The binder covered a largely hydrophobic surface of V-type ATP synthase subunit F from Chloroflexota, where strands rich in leucine, valine and methionine lay between flanking helices. Loops around the edge offered backbone groups for hydrogen bonding.

Target sequence: MLKDDTTMRMYVIGNEDAVLGFSLVGVDGRAVRNASDLSATLDACLNDETVGLLLITADVSPWARERIDELKVTSTSPLVVEIPGENTGTRYDSLTDFVQRAMGIQLGGE

Starting design, a helical minibinder of 69 residues: SYFDKLAEALPEGKSEKEITEAHEELARKDSNSRLRKAARIILKQVKKSGNKEGLLAAGLMVLQGLANQ

This is the structural model for those sequences.
């Protein structure tokens, strides 16, 4: 059966603040506190055919580093993306600059 | 607090419309099927969201992360 991208959803696995933040914009997720929680949640997400884009925050991803690294390269459903877990300083500024340059190039606004 | 920092990450001088159009262009382009799929899923979520700006900022972050993998 063909999957239609328009029937798939985003899902976030990460720390409590990130999961709460995404929930406020309608993105479902689960906060994890240790490797066991992360492993169980990954299993659940990989078995859920509605999850097309799986976000994992960088503060929790080390708890399943090898598995997540493999998923980021090999999985097409869901697409697995590692995102920042906390923004505390210069790393956040670098991400902001990247986004602005990418948008400027594509939109011609810069 | 997390999305407060993402809202600050929205490109300066770019409107919600311009950011949406960038996602739509990626959703249509044949340059990278992973980026195309991600953009389509993000746009669907944006249509359902009451906070489009926050989700579009998160969407750009996701697309950048995916492109760097």
């Amino acid at each position: 059966m063909l999957k239609d991208d328009t029937t798939m959803r985003m899902y976030v696995i990460g720390n409590e603040d990130a999961v709460l933040g995404f929930s406020l914009v309608g993105v479902d997720g689960r906060a994890v506190r240790n490797a066991s929680d992360l492993s169980a949640t990954l299993d659940a997400c990989l078995n859920d055919e509605t999850v097309g884009l799986l976000l994992i925050t960088a503060d929790v991803s080390p708890w399943a580093r090898e598995r997540i690294d493999e998923l980021k390269v090999t999985s097409t459903s869901p697409l697995v993306v590692e995102i920042p877990g906390e923004n505390t300083g210069t790393r956040y500024d670098s991400l902001t600059d990247f986004v602005q340059r990418a948008m400027g190039i594509q939109l011609g606004g810069e | 607090s997390y999305f407060d920092k993402l809202a600050e990450a929205l490109p300066e001088g770019k409107s919600e419309k311009e950011i949406t159009e960038a996602h739509e262009e990626l959703a249509r382009k044949d340059s990278n099927s992973r980026l195309r799929k991600a953009a389509r899923i993000i746009l669907k979520q944006v249509k359902k969201s009451g906070n489009k700006e926050g989700l579009l900022a998160a969407g750009l972050m996701v697309l950048q992360g995916l492109a760097n993998q």

The binder's third and fourth helices lay across the target's strands, including Met10, Leu53, Leu55 and Val81, while its first helix met the target helix carrying Phe22. All structures and effects on binding were computed, and none was tested by experiment. Each trial was made from, and compared with, the best design so far, called the baseline.

## Trial 1: Position 44

Lysine 44, in the binder's third helix, was changed to alanine. It had hydrogen-bonded to the backbone of target Thr6 and Met8. The predicted interface became neither stronger nor weaker. Alanine still touched Thr6 but formed neither bond, suggesting that those bonds contributed little.

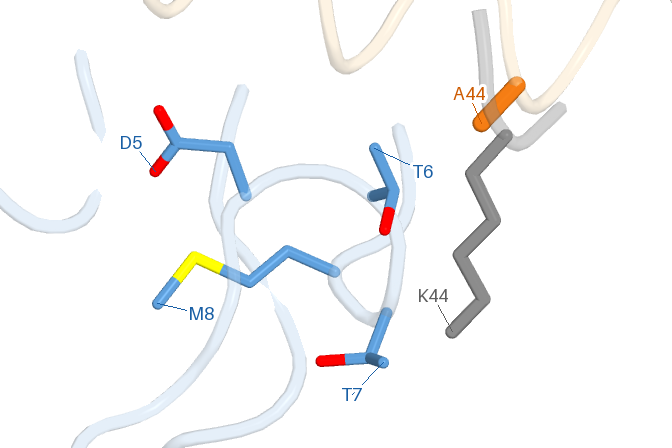
Lysine 44 to alanine, with the old side chain gray, the new one orange, and target residues Asp5 through Met8 blue. Throughout, dashed lines are the polar contacts of just the one model drawn; the text follows the consensus of the predictions, so the two can differ.

## Trial 2: Position 8

Glutamate 8, a first-helix residue with no consistent target contact, was changed to histidine. Predicted affinity was essentially unchanged. Histidine only grazed target Tyr92, probably too lightly to matter.

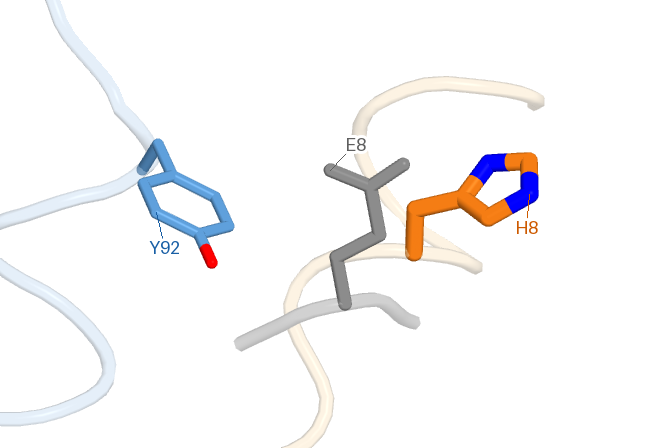
Glutamate 8 to histidine, beside target Tyr92.

## Trial 3: Position 2

Tyrosine 2, in the first helix, was changed to phenylalanine. It had rested against target Asp17, Ala18, Phe22 and Gly85 and hydrogen-bonded to the Pro84 backbone. Recognition of the target was expected to continue unaltered. The ring kept its contacts with Ala18 and Phe22, so the hydroxyl appeared dispensable.

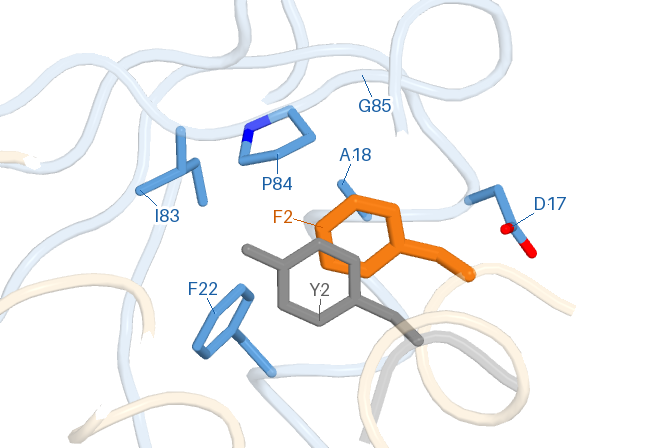
Tyrosine 2 to phenylalanine, among target Asp17, Ala18, Phe22 and Pro84.

## Trial 4: Position 55

Leucine 55, which lay against target Met10 and Val25 from the fourth helix, was changed to arginine. This sharply reduced predicted binding. Arginine kept Val25 but lost Met10, and binder Lys44 lost its hydrogen bonds to the target backbone. The likely cost was placing a charge on a nonpolar patch that could not compensate for the water it had to shed.

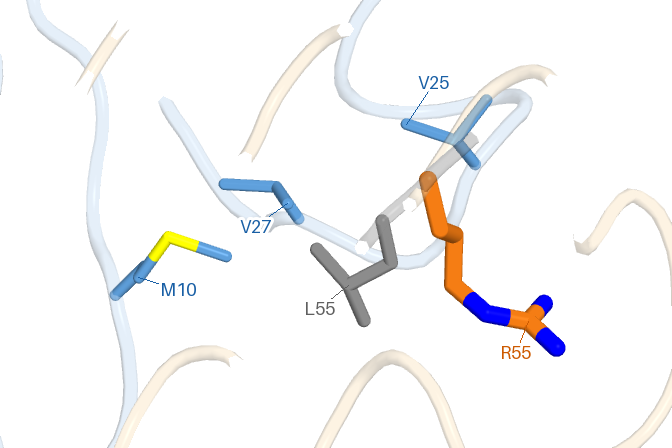
Leucine 55 to arginine, near target Met10, Val25 and Val27.

## Trial 5: Positions 3 and 65

Phenylalanine 3 was changed to isoleucine, and glycine 65 to serine. The first-helix phenylalanine had covered target Gly21, Phe22 and Val25, while the fourth-helix glycine had just reached target Val81. The modeled interface became stronger, and this design became the baseline.

Isoleucine kept the same partners, and serine brushed the target from Val81 to Pro84, although binder Arg40 lost its salt bridge to target Asp5. A better fit at position 3 or a steadier helix without glycine could have helped, but neither change was tested alone.

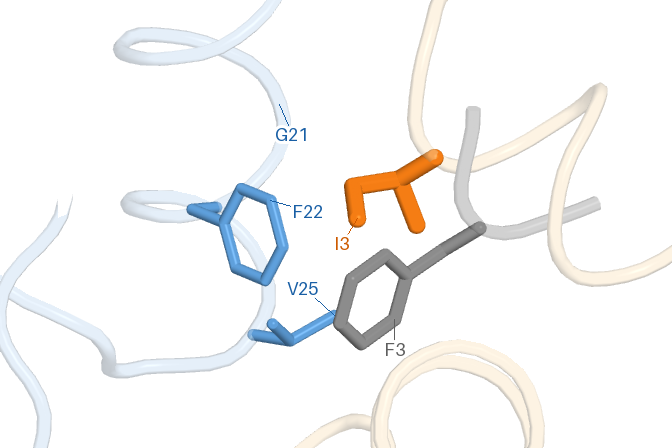
Phenylalanine 3 to isoleucine, against target Gly21, Phe22 and Val25.

## Trial 6: Position 44

Lysine 44, which now touched target Thr6 and bonded to its backbone, was changed to threonine. Computed affinity stayed about the same. Threonine kept the contact without the bond, and binder Gln45 gained a bond to the backbone of target Met10. The long, charged side chain again seemed unnecessary.

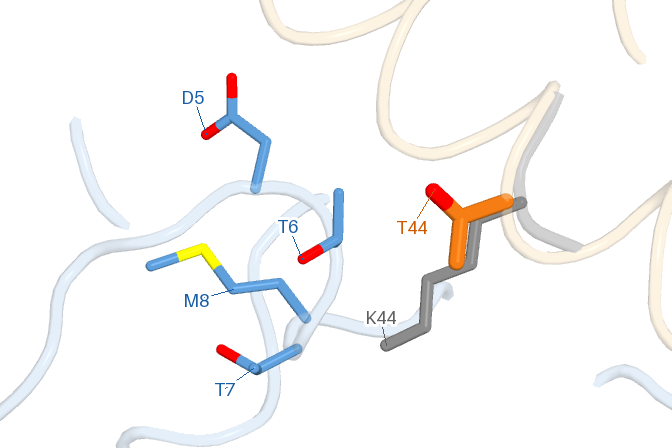
Lysine 44 to threonine, alongside target Asp5 through Met8.

## Trial 7: Positions 10 and 14

Leucine 10 and lysine 14, in the loop after the first helix, were both changed to alanine. The leucine had no regular target partner, and the lysine had skimmed target Leu95 and Thr96. Recognition was predicted to carry on much as before. Binder Ala14 still grazed Leu95 and Ala10 stayed clear, consistent with both being peripheral.

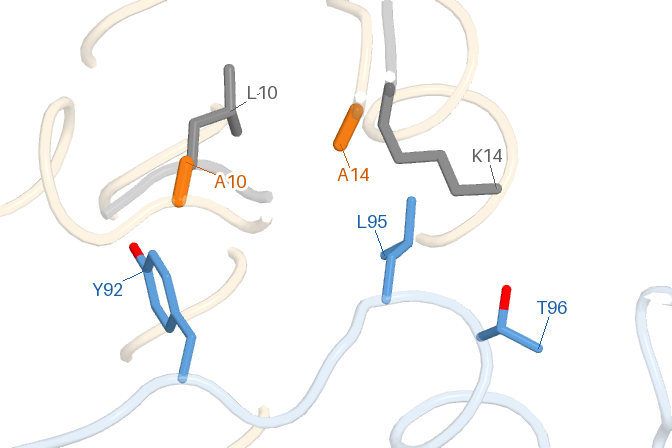
Leucine 10 and lysine 14 to alanine, near target Tyr92, Leu95 and Thr96.

## Trial 8: Positions 2 and 44

Tyrosine 2 was changed to alanine, and lysine 44 to serine. The tyrosine had touched target Asp17, Ala18, Phe22 and Glu86, with hydrogen bonds to Asp17 and Pro84; the lysine had bonded to target Thr6. Together the changes left predicted binding as it was.

Serine preserved the Thr6 bond, but alanine made no lasting target contact. The contacts did not explain why losing so well connected a tyrosine cost so little.

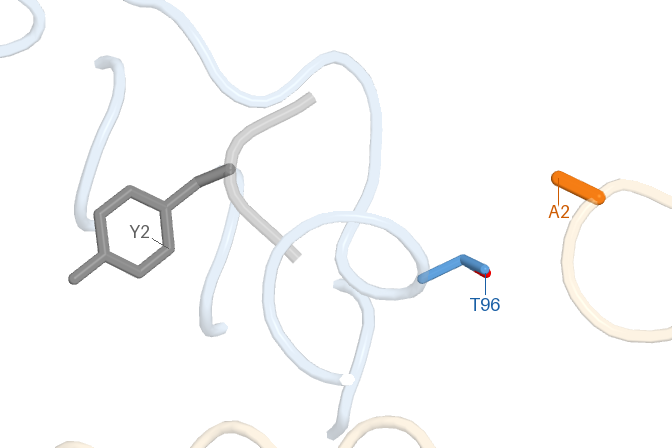
Tyrosine 2 to alanine, with the old binder laid onto the new pose and target Thr96 drawn.

## Trial 9: Positions 25 and 62

Glutamate 25 and valine 62 were both changed to tyrosine. The second-helix glutamate had touched target Met103, and the fourth-helix valine had sat among target Leu53, Leu55 and Val81. The interface was predicted to become far weaker.

The binder could not be placed reliably, leaving its new contacts unknown. A bulky ring at position 62 plausibly crowded the strands, though the change at 25 may also have contributed.

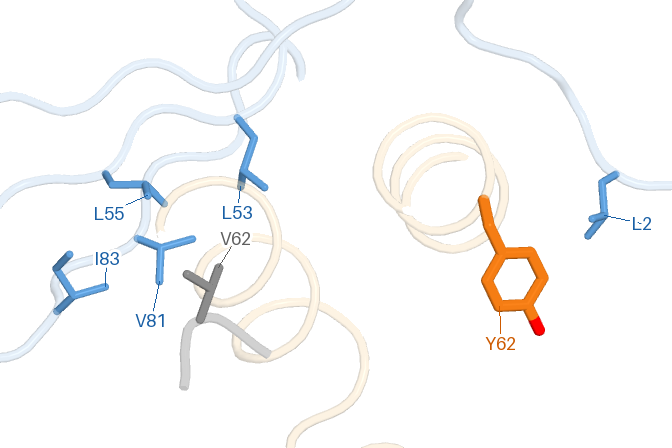
Valine 62 to tyrosine, laid onto the earlier design's pose near target Leu53, Leu55, Val81 and Ile83.

## Trial 10: Positions 45 and 65

Glutamine 45 was changed to methionine, and serine 65 to alanine. The third-helix glutamine had touched target Met10 and bonded to the Gly26 backbone; the serine had brushed target Val81 through Pro84. Expected affinity was about unchanged. Methionine traded the glutamine's contacts for target Val27, and alanine stayed near the strand. Neither polar group seemed essential, although opposing effects could have cancelled.

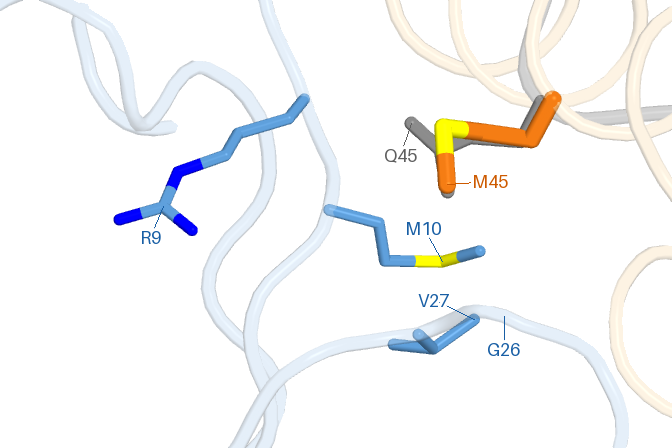
Glutamine 45 to methionine, among target Arg9, Met10, Gly26 and Val27.

## Trial 11: Position 2

Tyrosine 2, which spanned from target Asp17, Ala18 and Phe22 to Pro84 and Glu86, was changed to isoleucine. Modeled recognition held steady. Isoleucine found no stable partner, adding to the evidence that this baseline did not depend on the tyrosine.

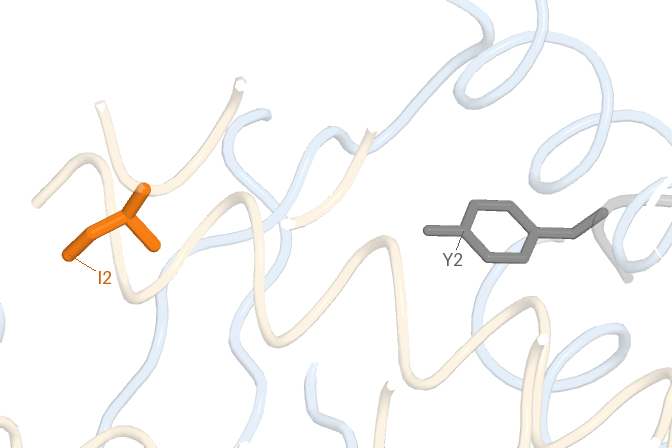
Tyrosine 2 to isoleucine, with the old binder laid onto the new pose and no target residue close enough to draw.

## Trial 12: Position 6

Leucine 6, a first-helix residue resting on target Asn87, was changed to histidine. This left computed binding about where it was. Histidine met target Pro84 instead, and binder Ser65 gained a hydrogen bond to target Tyr92. Exchanging one loop contact for another apparently brought no net benefit.

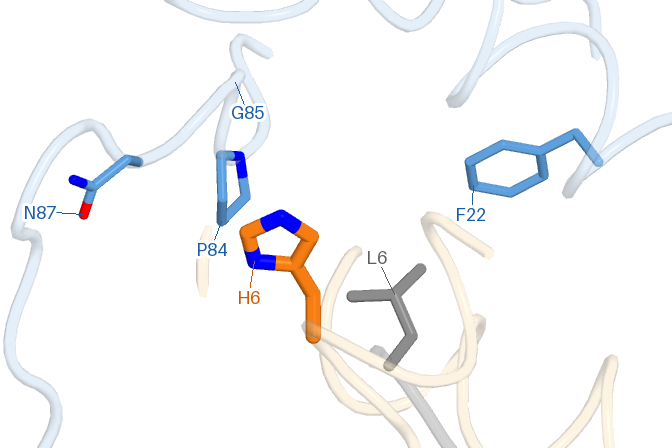
Leucine 6 to histidine, near target Phe22, Pro84, Gly85 and Asn87.

## Trial 13: Position 6

Leucine 6, still against target Asn87, was changed to isoleucine. The predicted interface became far stronger, and the change joined the baseline.

Isoleucine settled onto target Phe22. Binder Ile3 shifted from target Val25 to Leu24, and binder Lys5 gained a hydrogen bond to the backbone of target Thr88. Isoleucine branches closer to the backbone than leucine, a shape that probably let it meet the aromatic ring in place of a polar loop residue and reseated the first helix.

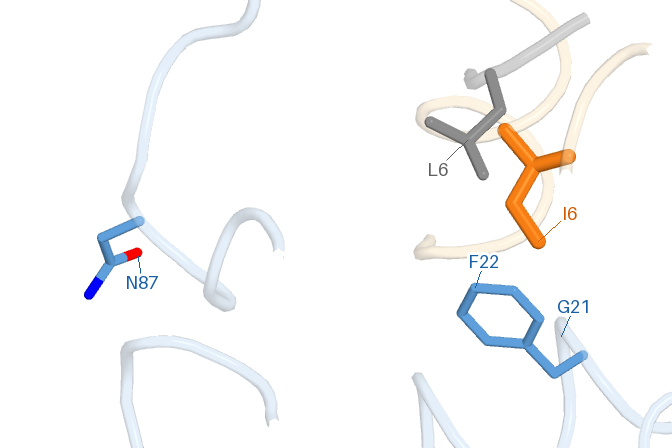
Leucine 6 to isoleucine, near target Gly21, Phe22 and Asn87.

## Trial 14: Position 62

Valine 62, nestled among target Leu53, Leu55 and Val81, was changed to arginine. Predicted affinity was greatly reduced. No dependable pose emerged, but a long, charged side chain presumably suited neither the space nor the chemistry of this hydrophobic site.

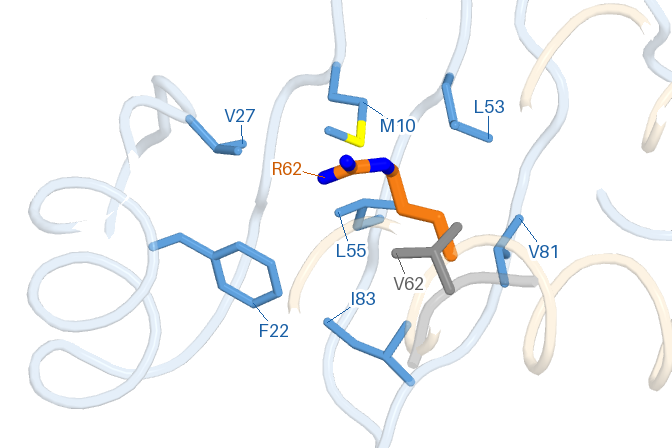
Valine 62 to arginine, laid onto the earlier design's pose among target Met10, Phe22, Leu53, Leu55 and Val81.

## Trial 15: Position 62

Valine 62, with the same target partners, was changed to phenylalanine. Recognition was predicted to deteriorate severely. The ring kept target Leu55 and reached Met10, Phe22 and Ile83, but lost Leu53 and Val81. The binder's first helix also lost hydrogen bonds to target Asp17 and Thr88. Hydrophobicity alone seemed insufficient, with the extra bulk probably displacing the binder.

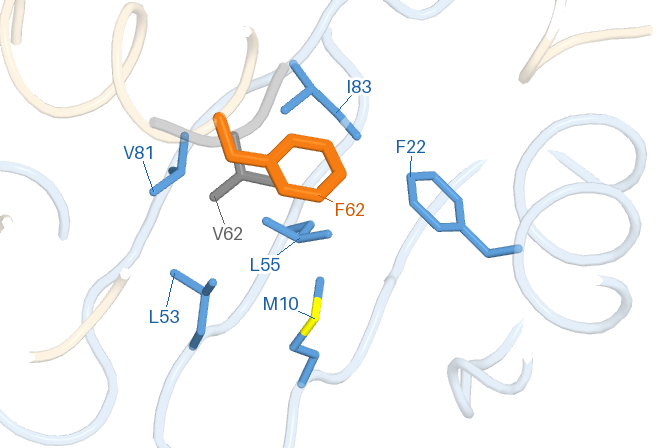
Valine 62 to phenylalanine, among target Met10, Phe22, Leu53, Leu55, Val81 and Ile83.

## Trial 16: Positions 6 and 32

Isoleucine 6 was changed back to leucine, and asparagine 32 to tyrosine. The isoleucine had rested on target Phe22, while the asparagine, in a loop, had grazed target Ala102. The pair cut modeled binding steeply.

Leucine left Phe22 and only brushed target Asn87, and tyrosine had no consistent partner. Since trial 13 had isolated the reverse change at position 6, losing isoleucine was the likelier cause.

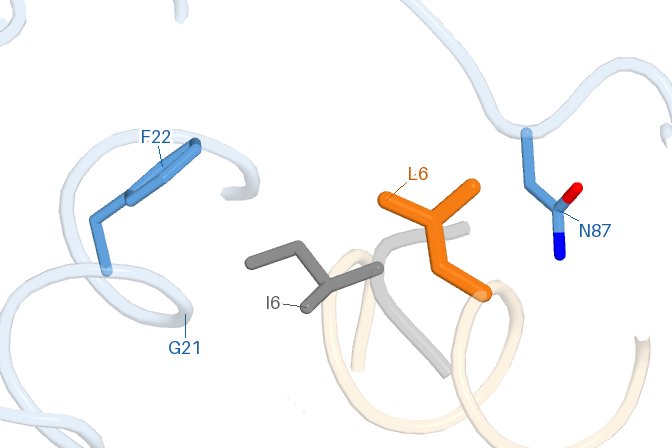
Isoleucine 6 to leucine, near target Gly21, Phe22 and Asn87.

## Trial 17: Position 65

Serine 65, now in contact with target Ile83, was changed to asparagine. The computed interface grew neither stronger nor weaker. Asparagine kept that contact, suggesting room for a slightly larger side chain but no reward for it.

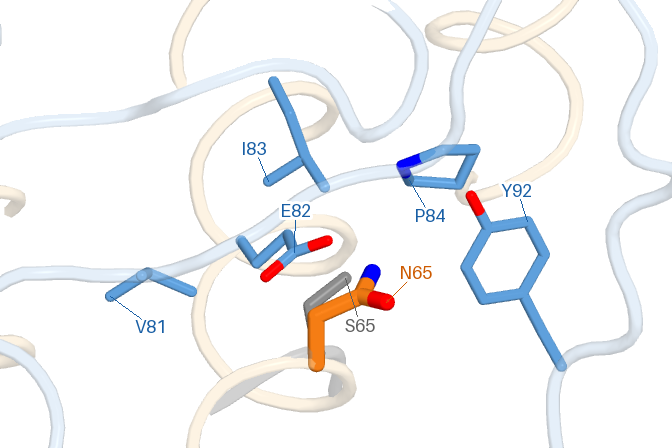
Serine 65 to asparagine, beside target Val81 through Pro84 and Tyr92.

## The resulting design and the target's preferences

The best design came from trial 13. It carried phenylalanine 3 to isoleucine, leucine 6 to isoleucine and glycine 65 to serine, and was predicted to bind far better than the start, with a confidently modeled interface.

Final sequence: SYIDKIAEALPEGKSEKEITEAHEELARKDSNSRLRKAARIILKQVKKSGNKEGLLAAGLMVLQSLANQ

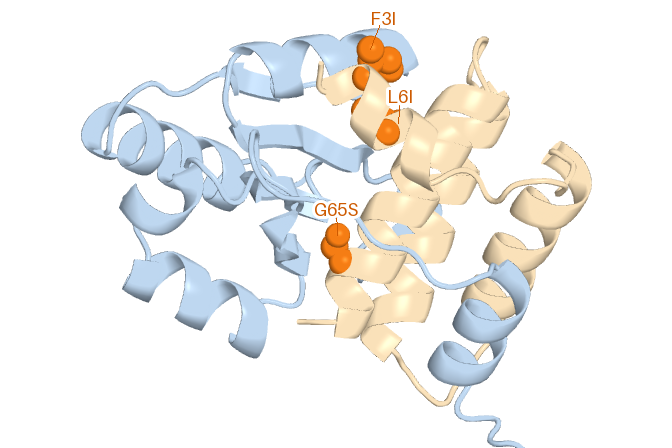
The final complex, with the target pale blue, the binder pale orange, and side chains that differ from the start as orange spheres.

The predictions favored aliphatic side chains of closely matched shape at three binder positions: Val62 against target Leu53, Leu55 and Val81; binder Leu55 against target Met10; and Ile6 against target Phe22, where neither leucine nor histidine did as well. Binder Ile3 and Ser65 were favored as a pair, though position 65 also accepted asparagine and, alongside another change, alanine.

Binder Ala38, Ile41, Ile42 and Leu66 extended the hydrophobic cover over the strands, and binder Leu26 and Leu63 met target Phe98, but these were never varied. Binder positions 2, 8, 10, 14, 44 and 45 tolerated the replacements tried, all before Ile6 was introduced, and individual hydrogen bonds at the rim were a poor guide to outcome.

Above all, the predictions favored keeping the center compact and nonpolar, with isoleucine retained at binder position 6, no arginine at 55 or 62, and no aromatic bulk at 62.